# Fitting an antibody Fv to a bacterial ferredoxin-type protein

How can a binder cover a surface where acidic side chains, small hydrophobic patches and exposed backbone lie side by side? Burying the hydrophobic groups is favorable, but polar groups that lose their water need new partners. That is the problem posed by this site on a bacterial 2Fe-2S ferredoxin-type domain-containing protein.

Target sequence: MAVLHVTDRDGRNHTLEGAEGWRVMEILRDHGVGVEGICGGACDCATCHVIVAPDWAGRLHPAREDELLKLDELPAIEATSRLSCQILWEEALDGLTLTLAEVN

Starting Fv: VH: QVQLVQSGAEVKKPGASVKVSCKAFGYKFTNYYIHWVRQAPGQGLEWVGWIRTKNGDTNYAQKFQGRVTMTRDTSISTAYMELSRLRSDDTAVYYCARQLVVDTPLFIWGQGTMVTVSS VL: DIQMTQSPSSVSASVGDRVTIACRASESIIYKLNWYQQRPGKAPQLLIYAADYLRSGVPSRFSGSGSGTDFTLTINSLQPEDFATYYCQQYYSYPFTFGGGTKLEIK

Computed backbone of the complex, before any changes:
């Protein structure tokens, strides 16, 4: 069973079971974690902004240019910032650790 | 528009130091890493290191450790690379390039700064 | 340090030709390989990242492939503007390292 570790905006820790091929945003939404706004995979929603643990950041599929453009539009990002709508879950990501970024 | 503009060419004698600047335009300077890469005449590319502009953290290639210092001034969106105790094999074009987040490529490069070290 | 071995060091080719450039890493870099084009007197320009992600604006005649240790850049139907030097670069671990370059010359 492959799991995602999330620290929400209140500092609470969650362990969420992933489903192969789901976007991380969809896993979060399905479990009721960080479910503000609508981000249908178009990379236009600040609520998708997550900070990936440093040990994990280099193990994700690389961000495409459209994700990078959306991240560049945010008022603040961190070195390991990603948009959760652009991270596709797979079993190799078992133990992926991330923190929900503050929404404005 | 996004660009990196570097300081002009330098001619130095062995034993001197050089400080190259890289000024950022058109984006939020503190959101990015600045990498430095050099290229000796007629040769390939060599990574020197990076600086995280948000906090000043650096990472230098072992070959340059002890001779290179990377700094930045966020008030003028400018990164600097200083190389000390110059020798003739430091003659190269020095490029700066930006990286948004880790594990992304260097999409935007400066125009390069030629540093010539000769007696 | 991860050594990047690039071959050939030069290629003579004609407009319309198909050219393949190889890059080998001394240890697995999974997919963390970039390809750059450099014209004389200019900064390198990114063509491909993550082995096969084509940068926006790069013509589709360029493609990348490979994983692990063996990678290729392919240029289908060469155009006059493609005559330049090409470099591979790994970003799996520091220090980042580059291949020795492949100079593509007009025949």
């Amino acid at each position: 069973m492959a799991v995602l570790h999330v620290t929400d905006r209140d500092g609470r820790n969650h362990t969420l079971e992933g489903a192969e091929g789901w976007r991380v945003m969809e896993i979060l939404r399905d479990h009721g974690v960080g479910v503000e706004g609508i981000c249908g995979g178009a990379c236009d929603c600040a609520t998708c902004h997550v900070i990936v643990a440093p040990d994990w950041a280099g193990r994700l599929h690389p961000a495409r240019e459209d994700e990078l453009l959306k991240l560049d539009e945010l008022p603040a990002i961190e070195a390991t910032s990603r948009l959760s709508c652009q991270i596709l879950w797979e079993e190799a990501l078992d133990g992926l650790t991330l923190t929900l970024a503050e929404v404005n | 528009q996004v660009q990196l503009v570097q300081s002009g060419a330098e001619v130095k004698k062995p034993g001197a130091s050089v400080k190259v600047s890289c000024k950022a335009f058109g984006y939020k300077f503190t959101n990015y890493y600045i990498h430095w890469v050099r290229q000796a005449p007629g040769q390939g590319l060599e990574w020197v290191g990076w600086i995280r502009t948000k906090n000043g953290d650096t990472n230098y290639a072992q070959k340059f450790q002890g001779r290179v210092t990377m700094t930045r001034d966020t008030s003028i969106s400018t990164a600097y690379m200083e190389l000390s105790r110059l020798r003739s094999d430091d003659t190269a074009v020095y490029y700066c390039a930006r990286q948004l987040v880790v594990d992304t490529p260097l999409f935007i490069w400066g125009q390069g700064t030629m540093v010539t070290v000769s007696s | 340090d991860i050594q990047m071995t690039q071959s050939p060091s030069s290629v003579s080719a004609s407009v319309g030709d198909r050219v393949t450039i190889a890059c080998r890493a001394s240890e697995s870099i999974i997919y963390k390989l970039n390809w750059y084009q450099q014209r004389p007197g200019k900064a390198p320009q990114l063509l491909i990242y993550a082995a096969d992600y084509l940068r926006s604006g790069v013509p589709s005649r360029f493609s990348g492939s490979g994983s692990g240790t063996d990678f290729t850049l392919t240029i289908n139907s060469l155009q006059p503007e493609d005559f330049a030097t090409y470099y591979c670069q790994q970003y799996y671990s520091y220090p980042f390292t580059f291949g020795g370059g492949t100079k593509l010359e007009i025949k």

All structures here are generated by a model, and all effects on binding are computed from them, not measured. Numbering runs sequentially along each chain, without an antibody scheme. Binder residues are marked VH or VL, and unmarked residues are the target's. Each mutant is compared with the parent sequence, the best design so far.

## VH D103A and VL R55Y

VH D103 hydrogen-bonds to the backbone of target G58, and VL R55 grazes E65. What happens when both lose their charge?

Result: The mutant is predicted to destabilize the complex strongly. No reliable binding geometry emerges, so contacts cannot explain the loss.

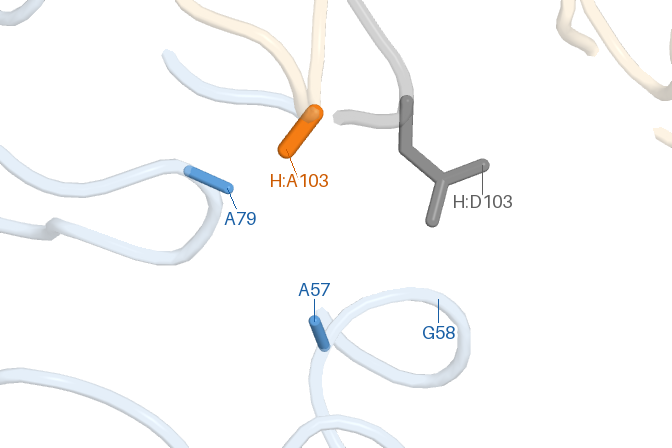
VH D103A near target A57, G58 and A79, with the old side chain gray, the new one orange and target residues blue. The close-ups each come from a single predicted structure, whose polar contacts are dashed; the discussion ignores those that don't recur across predictions.

## VH K54F/F107Y

VH K54 forms a salt bridge with target E78 and bonds to the I77 backbone, while VH F107 rests against E65 and L68. How do phenylalanine and tyrosine compare?

Result: They are predicted to destabilize the complex. VH Y107 keeps the same neighbors, but VH F54 disengages and VH R52 also loses its bridge to E78. Leaving that carboxylate unpaired is a likely cost.

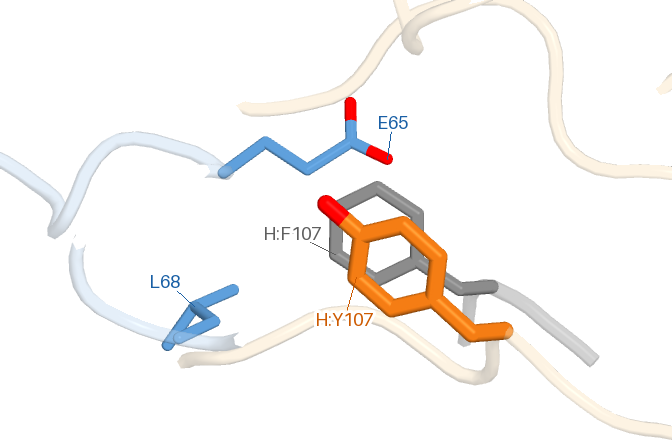
VH F107Y beside target E65 and L68.

## VH D103T and VL A50L

VH D103 bonds to the target G58 backbone, and VL A50 lies against P62. What do threonine and leucine do here?

Result: A large destabilization is predicted. The Fv cannot be placed with confidence. Leucine may crowd P62, or the aspartate may be missed.

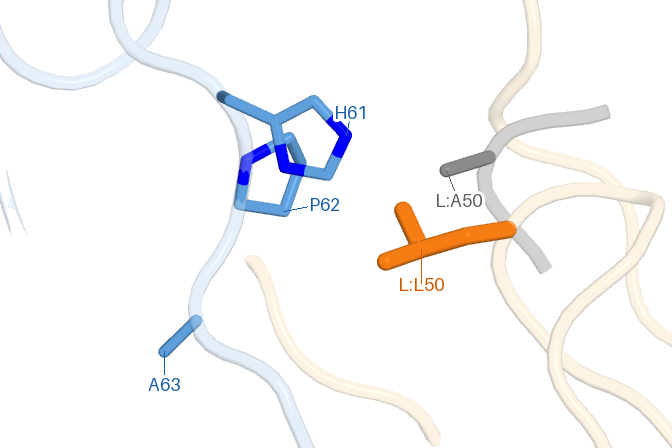
VL A50L near target H61, P62 and A63.

## VH L100W and VL S56H

In CDR-H3, VH L100 contacts target L68 and I77; in CDR-L2, the VL S56 backbone bonds to E65. What follows from putting rings at both positions?

Result: Predicted stability is essentially unchanged. VH W100 trades I77 for E65, L69 and D72, while VL H56 keeps the backbone bond and leans on E65 and D66. VH Y32 picks up I77. The added packing may be offset by the cost of covering acidic groups.

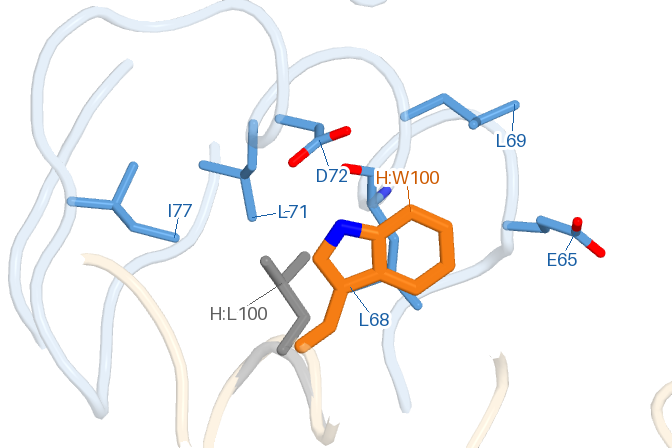
VH L100W among target E65, L68, L69, D72 and I77.

## VH V101S and VL K32G

VH V101 touches target A79, and VL K32 bonds to the G58 backbone. How does the complex respond to smaller residues?

Result: The pair is predicted to destabilize it severely. No dependable pose is found, though lost hydrophobic contact and a looser CDR-L1 are plausible causes.

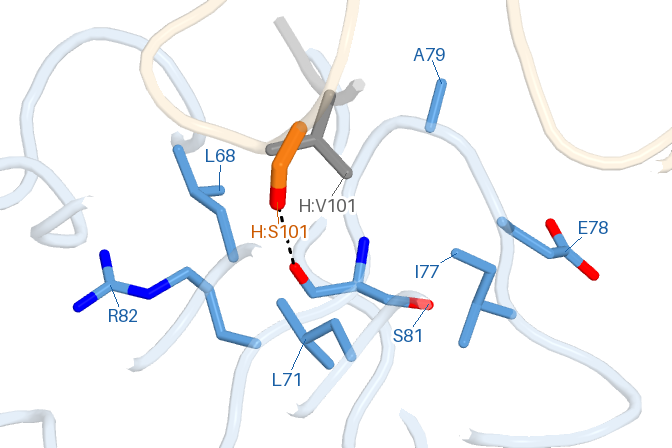
VH V101S near target L68, A79 and S81.

## VH Y32F/T104R

VH Y32 touches and hydrogen-bonds to target D72, while VH T104 meets L68. What if the first loses its hydroxyl and the second becomes arginine?

Result: This is predicted to destabilize the complex greatly. The binding geometry is uncertain, so a poor fit of the long, charged arginine beside L68 is only a hypothesis.

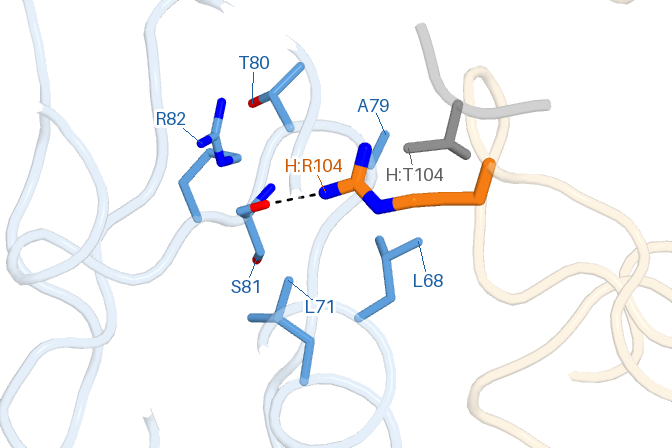
VH T104R near target L68, L71, S81 and R82.

## VH F29T/F107M

VH F29, in CDR-H1, has no lasting target contact, whereas VH F107, in CDR-H3, meets E65 and L68. What does replacing both rings do?

Result: The mutant is predicted to stabilize the complex and becomes the parent sequence. VH T29 reaches I77, VH M107 retains only E65, and VH L100 gains L71. VH N31 trades packing against I77 for a bond to its backbone, while VH Y32 and VH K54 lose their hydrogen bonds. The loops may settle more favorably, but the credit cannot be divided.

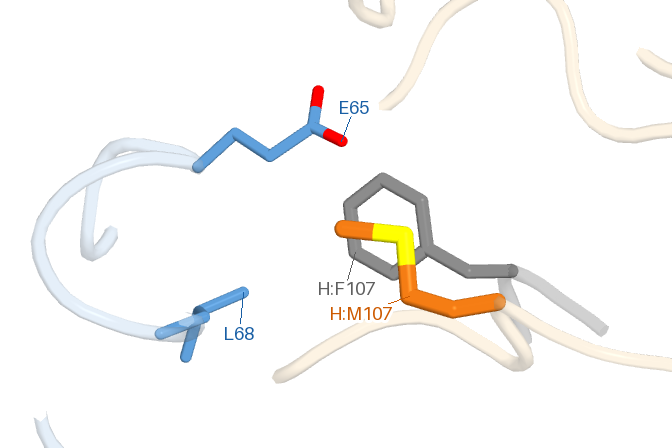
VH F107M beside target E65 and L68.

## VH V102I and VL S56Y

VH V102 pairs backbone to backbone with target A79 and touches A79 and T80. The VL S56 backbone bonds to E65. Does extra bulk matter?

Result: Computed stability stays about level, and the parent sequence is kept. VH I102 adds A57, and VL Y56 lies along E65, D66 and L69, hydrogen-bonding to D66. The backbone bonds persist and may matter more than these additions.

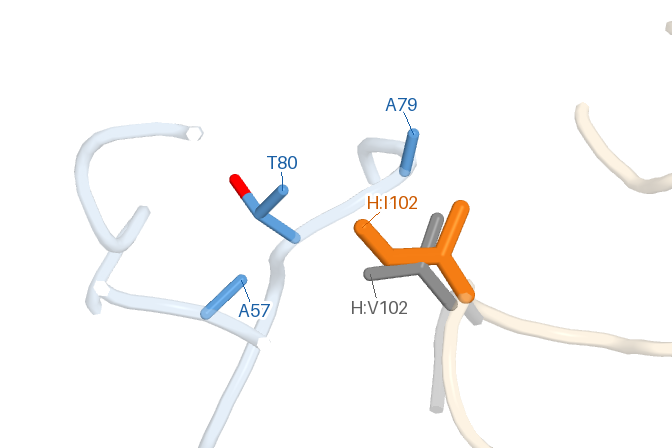
VH V102I near target A57, A79 and T80.

## VL Y31L/Y53W

Both tyrosines contact target P62; VL Y31 also bonds to the L60 backbone, and VL Y53 touches R64. How do leucine and tryptophan fare?

Result: Together they are predicted to destabilize the complex. VL W53 keeps its partners, but VL L31 loses contact and VL Y49 gives up its bond to the A63 backbone. These losses apparently outweigh new VH contacts with E78 and L68.

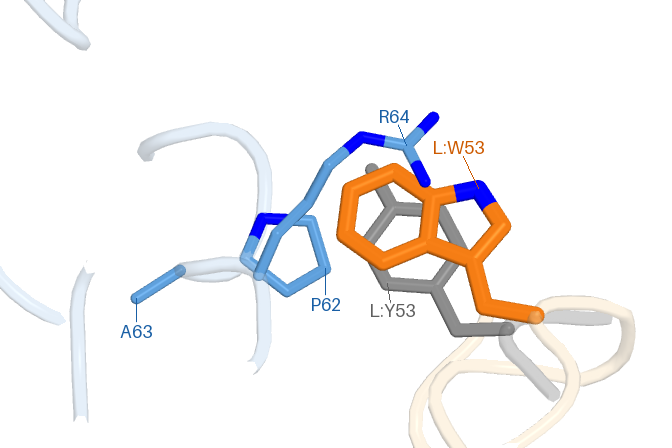
VL Y53W beside target P62, A63 and R64.

## VL Y53H/R55N

VL Y53 rests on target P62 and R64, and VL R55 only brushes E65. What comes of a smaller ring and a neutral amide?

Result: The prediction is strong destabilization. Both positions keep their contacts, and VH gains some with P75 and E78, but the bond from VL Y49 to A63 disappears. That may contribute, though it hardly explains so large an effect.

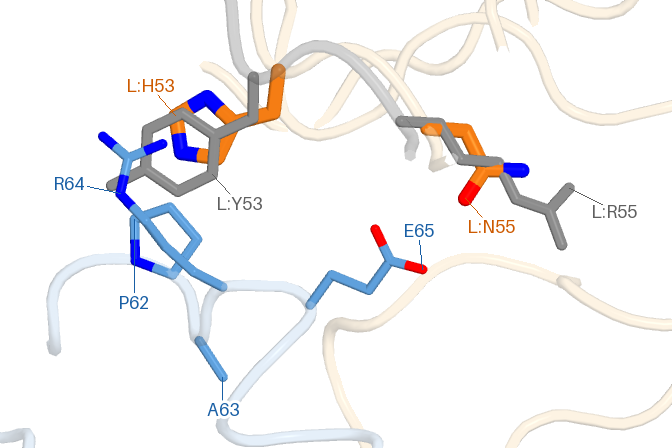
VL Y53H/R55N along target P62, A63, R64 and E65.

## VH T29R/R98N

VH T29 touches target I77, and VH R98 forms a salt bridge with D72. What happens when CDR-H1 gains an arginine and CDR-H3 loses one?

Result: The exchange is predicted to destabilize the complex sharply. VH R29 bonds to the E73 and L74 backbone, and VH K54 bridges to E78, but VH N98 leaves D72. VH V102 also loses T80, and VL Y49 its A63 bond. The missing D72 bridge is a plausible cause.

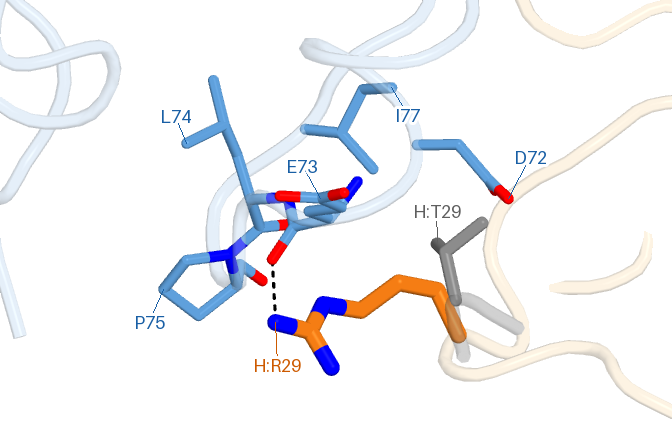
VH T29R near target D72, E73, L74, P75 and I77.

## VH R52Y/V101I

In the current parent sequence, VH R52 of CDR-H2 and VH V101 of CDR-H3 both sit against target A79. What do tyrosine and isoleucine change?

Result: They are predicted to stabilize the complex, and both are carried into the parent sequence. VH Y52 stays against A79 and bonds to its backbone, VH I101 extends to L68 and S81, and VH K54 bridges to E78. A satisfied backbone group and fuller packing probably help, though neither mutation is tested alone.

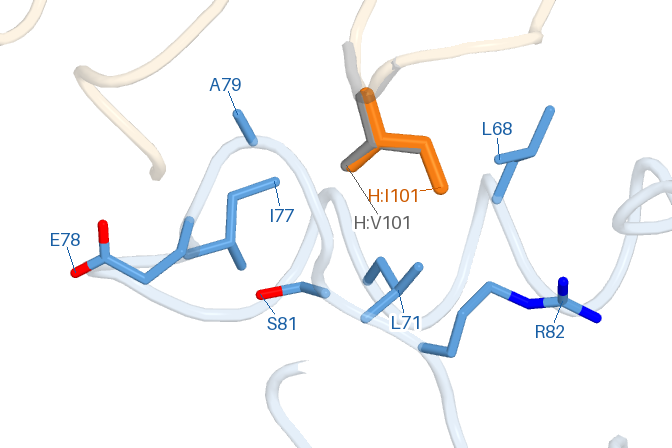
VH V101I among target L68, A79 and S81.

## VH R98N and VL Y53W

VH R98 pairs with target D72, and VL Y53 covers P62 and R64. How do asparagine and tryptophan behave in combination?

Result: The complex is predicted to be strongly destabilized. VL W53 holds its contacts, but the D72 bridge is gone, VH I101 loses S81, and VL Y49 loses its A63 bond. Both mutants containing VH R98N fare poorly, which suggests that the arginine matters.

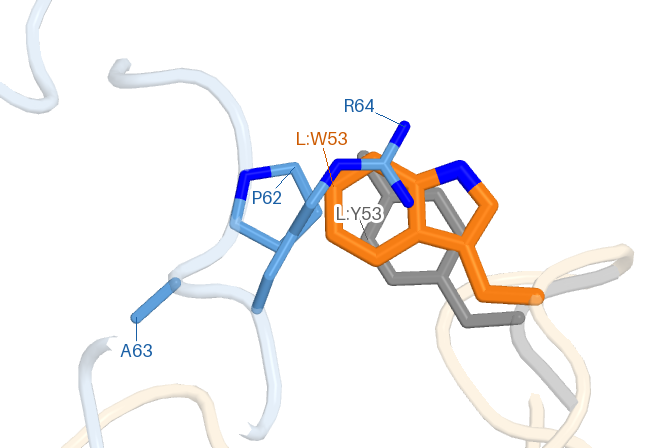
VL Y53W with target P62, A63 and R64.

## VL K32S/Y53F

VL K32 bonds to the target G58 backbone, while VL Y53 lies on P62 and R64. What is the effect of trimming both?

Result: Little change in stability is predicted, and the parent sequence stays. VL S32 leaves G58, VL F53 packs as tyrosine does, and VL S56 gains a hydrogen bond to E65. The lysine and the tyrosine hydroxyl seem dispensable in this combination.

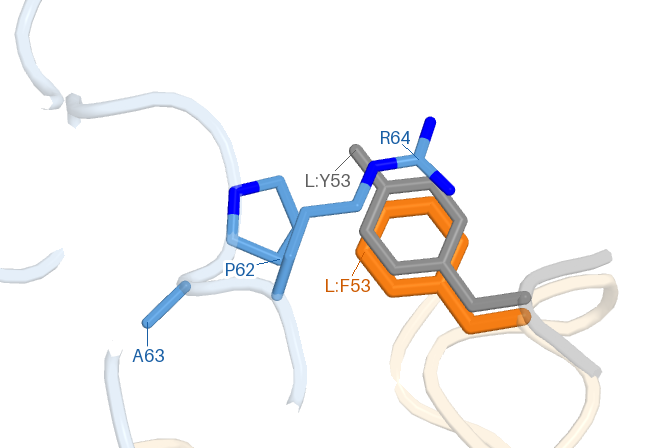
VL Y53F beside target P62, A63 and R64.

## VH R98K/D103P

VH R98 bridges to target D72, and VH D103 now only skims A57 and G58. What do lysine and proline do to CDR-H3?

Result: They are predicted to destabilize the complex greatly. VH K98 keeps the bridge, VH P103 meets G58 and VH I101 gains I77, while VH V102 loses T80. These contacts explain little. Proline may strain the loop, or lysine may lack the bonding geometry of arginine.

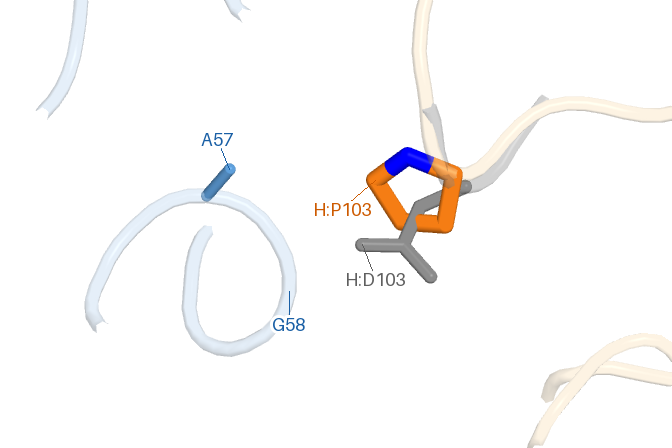
VH D103P near target A57 and G58.

## VH T29S/V102T

VH T29 touches target I77, and VH V102 contacts A79 and T80 while pairing with the A79 backbone. How do more polar side chains compare?

Result: The predicted effect is roughly neutral, and neither mutation is kept. VH S29 swaps I77 for a backbone pairing with D72. VH T102 loses T80 but adds a hydrogen bond to the A79 backbone. Polar gains may balance lost packing.

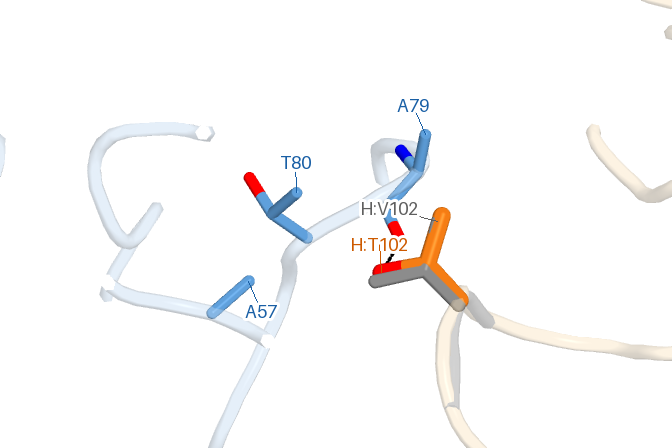
VH V102T near target A57, A79 and T80.

## VL Y53F/R55N

VL Y53 contacts target P62 and R64, and VL R55 scarcely reaches E65. What happens when phenylalanine accompanies asparagine?

Result: This mutant is predicted to destabilize the complex. Contacts at both positions persist, but VL Y49 loses its A63 bond. Since VL Y53F is tolerated alongside VL K32S, suspicion falls on VL R55N. The arginine may support the loop or complement the acidic surface from a distance.

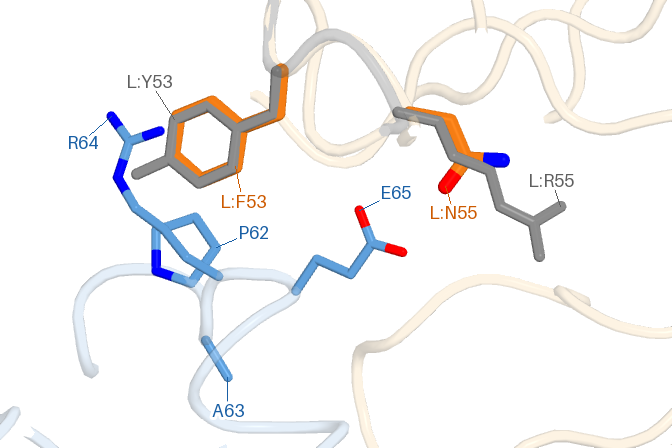
VL Y53F/R55N along target P62, A63, R64 and E65.

## VH Y52E/R98K

VH Y52 touches target A79 and bonds to its backbone, while VH R98 pairs with D72. What follows from glutamate and lysine?

Result: Severe destabilization of the complex is predicted. VH K98 keeps the bridge, but VH E52 hardly meets A79, and VL K32 loses its G58 bond. Repulsion from nearby E78 is plausible, and the lysine may also contribute.

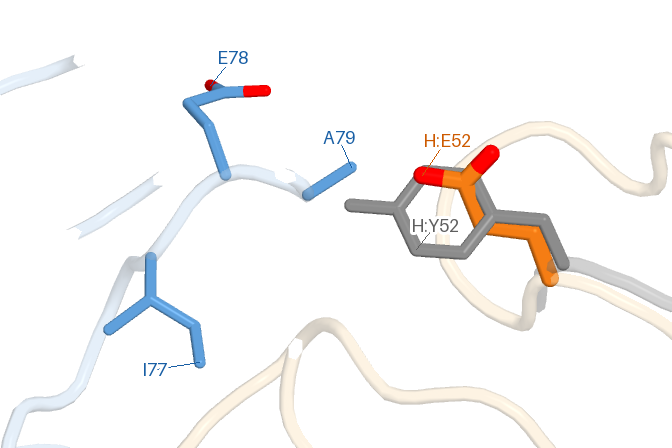
VH Y52E near target I77, E78 and A79.

## The final design and what this target wants

The best design carries VH F29T/R52Y/V101I/F107M with VL unchanged, and is predicted to form a far more stable complex than the starting Fv, with a confidently modelled interface.

Final sequence: VH: QVQLVQSGAEVKKPGASVKVSCKAFGYKTTNYYIHWVRQAPGQGLEWVGWIYTKNGDTNYAQKFQGRVTMTRDTSISTAYMELSRLRSDDTAVYYCARQLIVDTPLMIWGQGTMVTVSS VL: DIQMTQSPSSVSASVGDRVTIACRASESIIYKLNWYQQRPGKAPQLLIYAADYLRSGVPSRFSGSGSGTDFTLTINSLQPEDFATYYCQQYYSYPFTFGGGTKLEIK

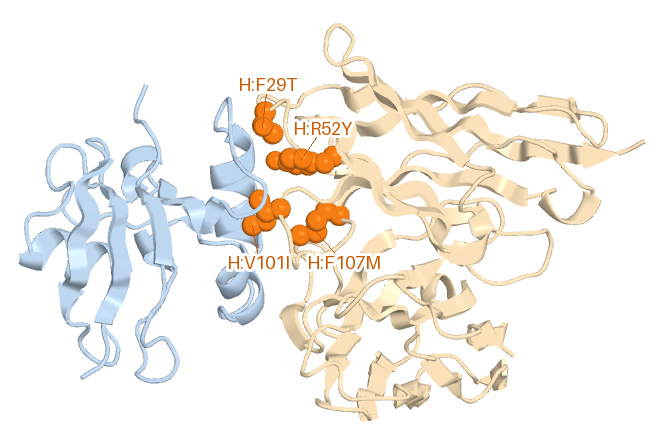
The final complex, with the target pale blue, the binder pale orange and side chains that differ from the start as orange spheres.

The predictions favor aliphatic side chains at VH 100 to 102, covering target L68, L71, I77 and A79, with the VH V102 backbone paired to A79. Tyrosine at VH 52 is favored together with isoleucine at VH 101, as is threonine at VH 29 with methionine at VH 107. Because mutations come in pairs, single-position preferences remain inferences.

Around this core, they favor positive partners for the acids: VH R98 for D72 and VH K54 for E78. Every mutant replacing VH R98 is predicted to be far less stable, even when lysine preserves the bridge. Along target L60 to E65, the favored arrangement has VL Y31 and VL Y49 bonding to backbone, a small VL A50, tyrosine or phenylalanine at VL 53, and VL R55 retained.

Extra bulk at VH 100, VH 102 or VL 56 brings no predicted gain in the pairs tried. The predictions argue against combinations that put an acid at VH 52, serine at VH 101 or arginine at VH 104, that replace VH D103, or that cost VL Y49 its bond to the A63 backbone.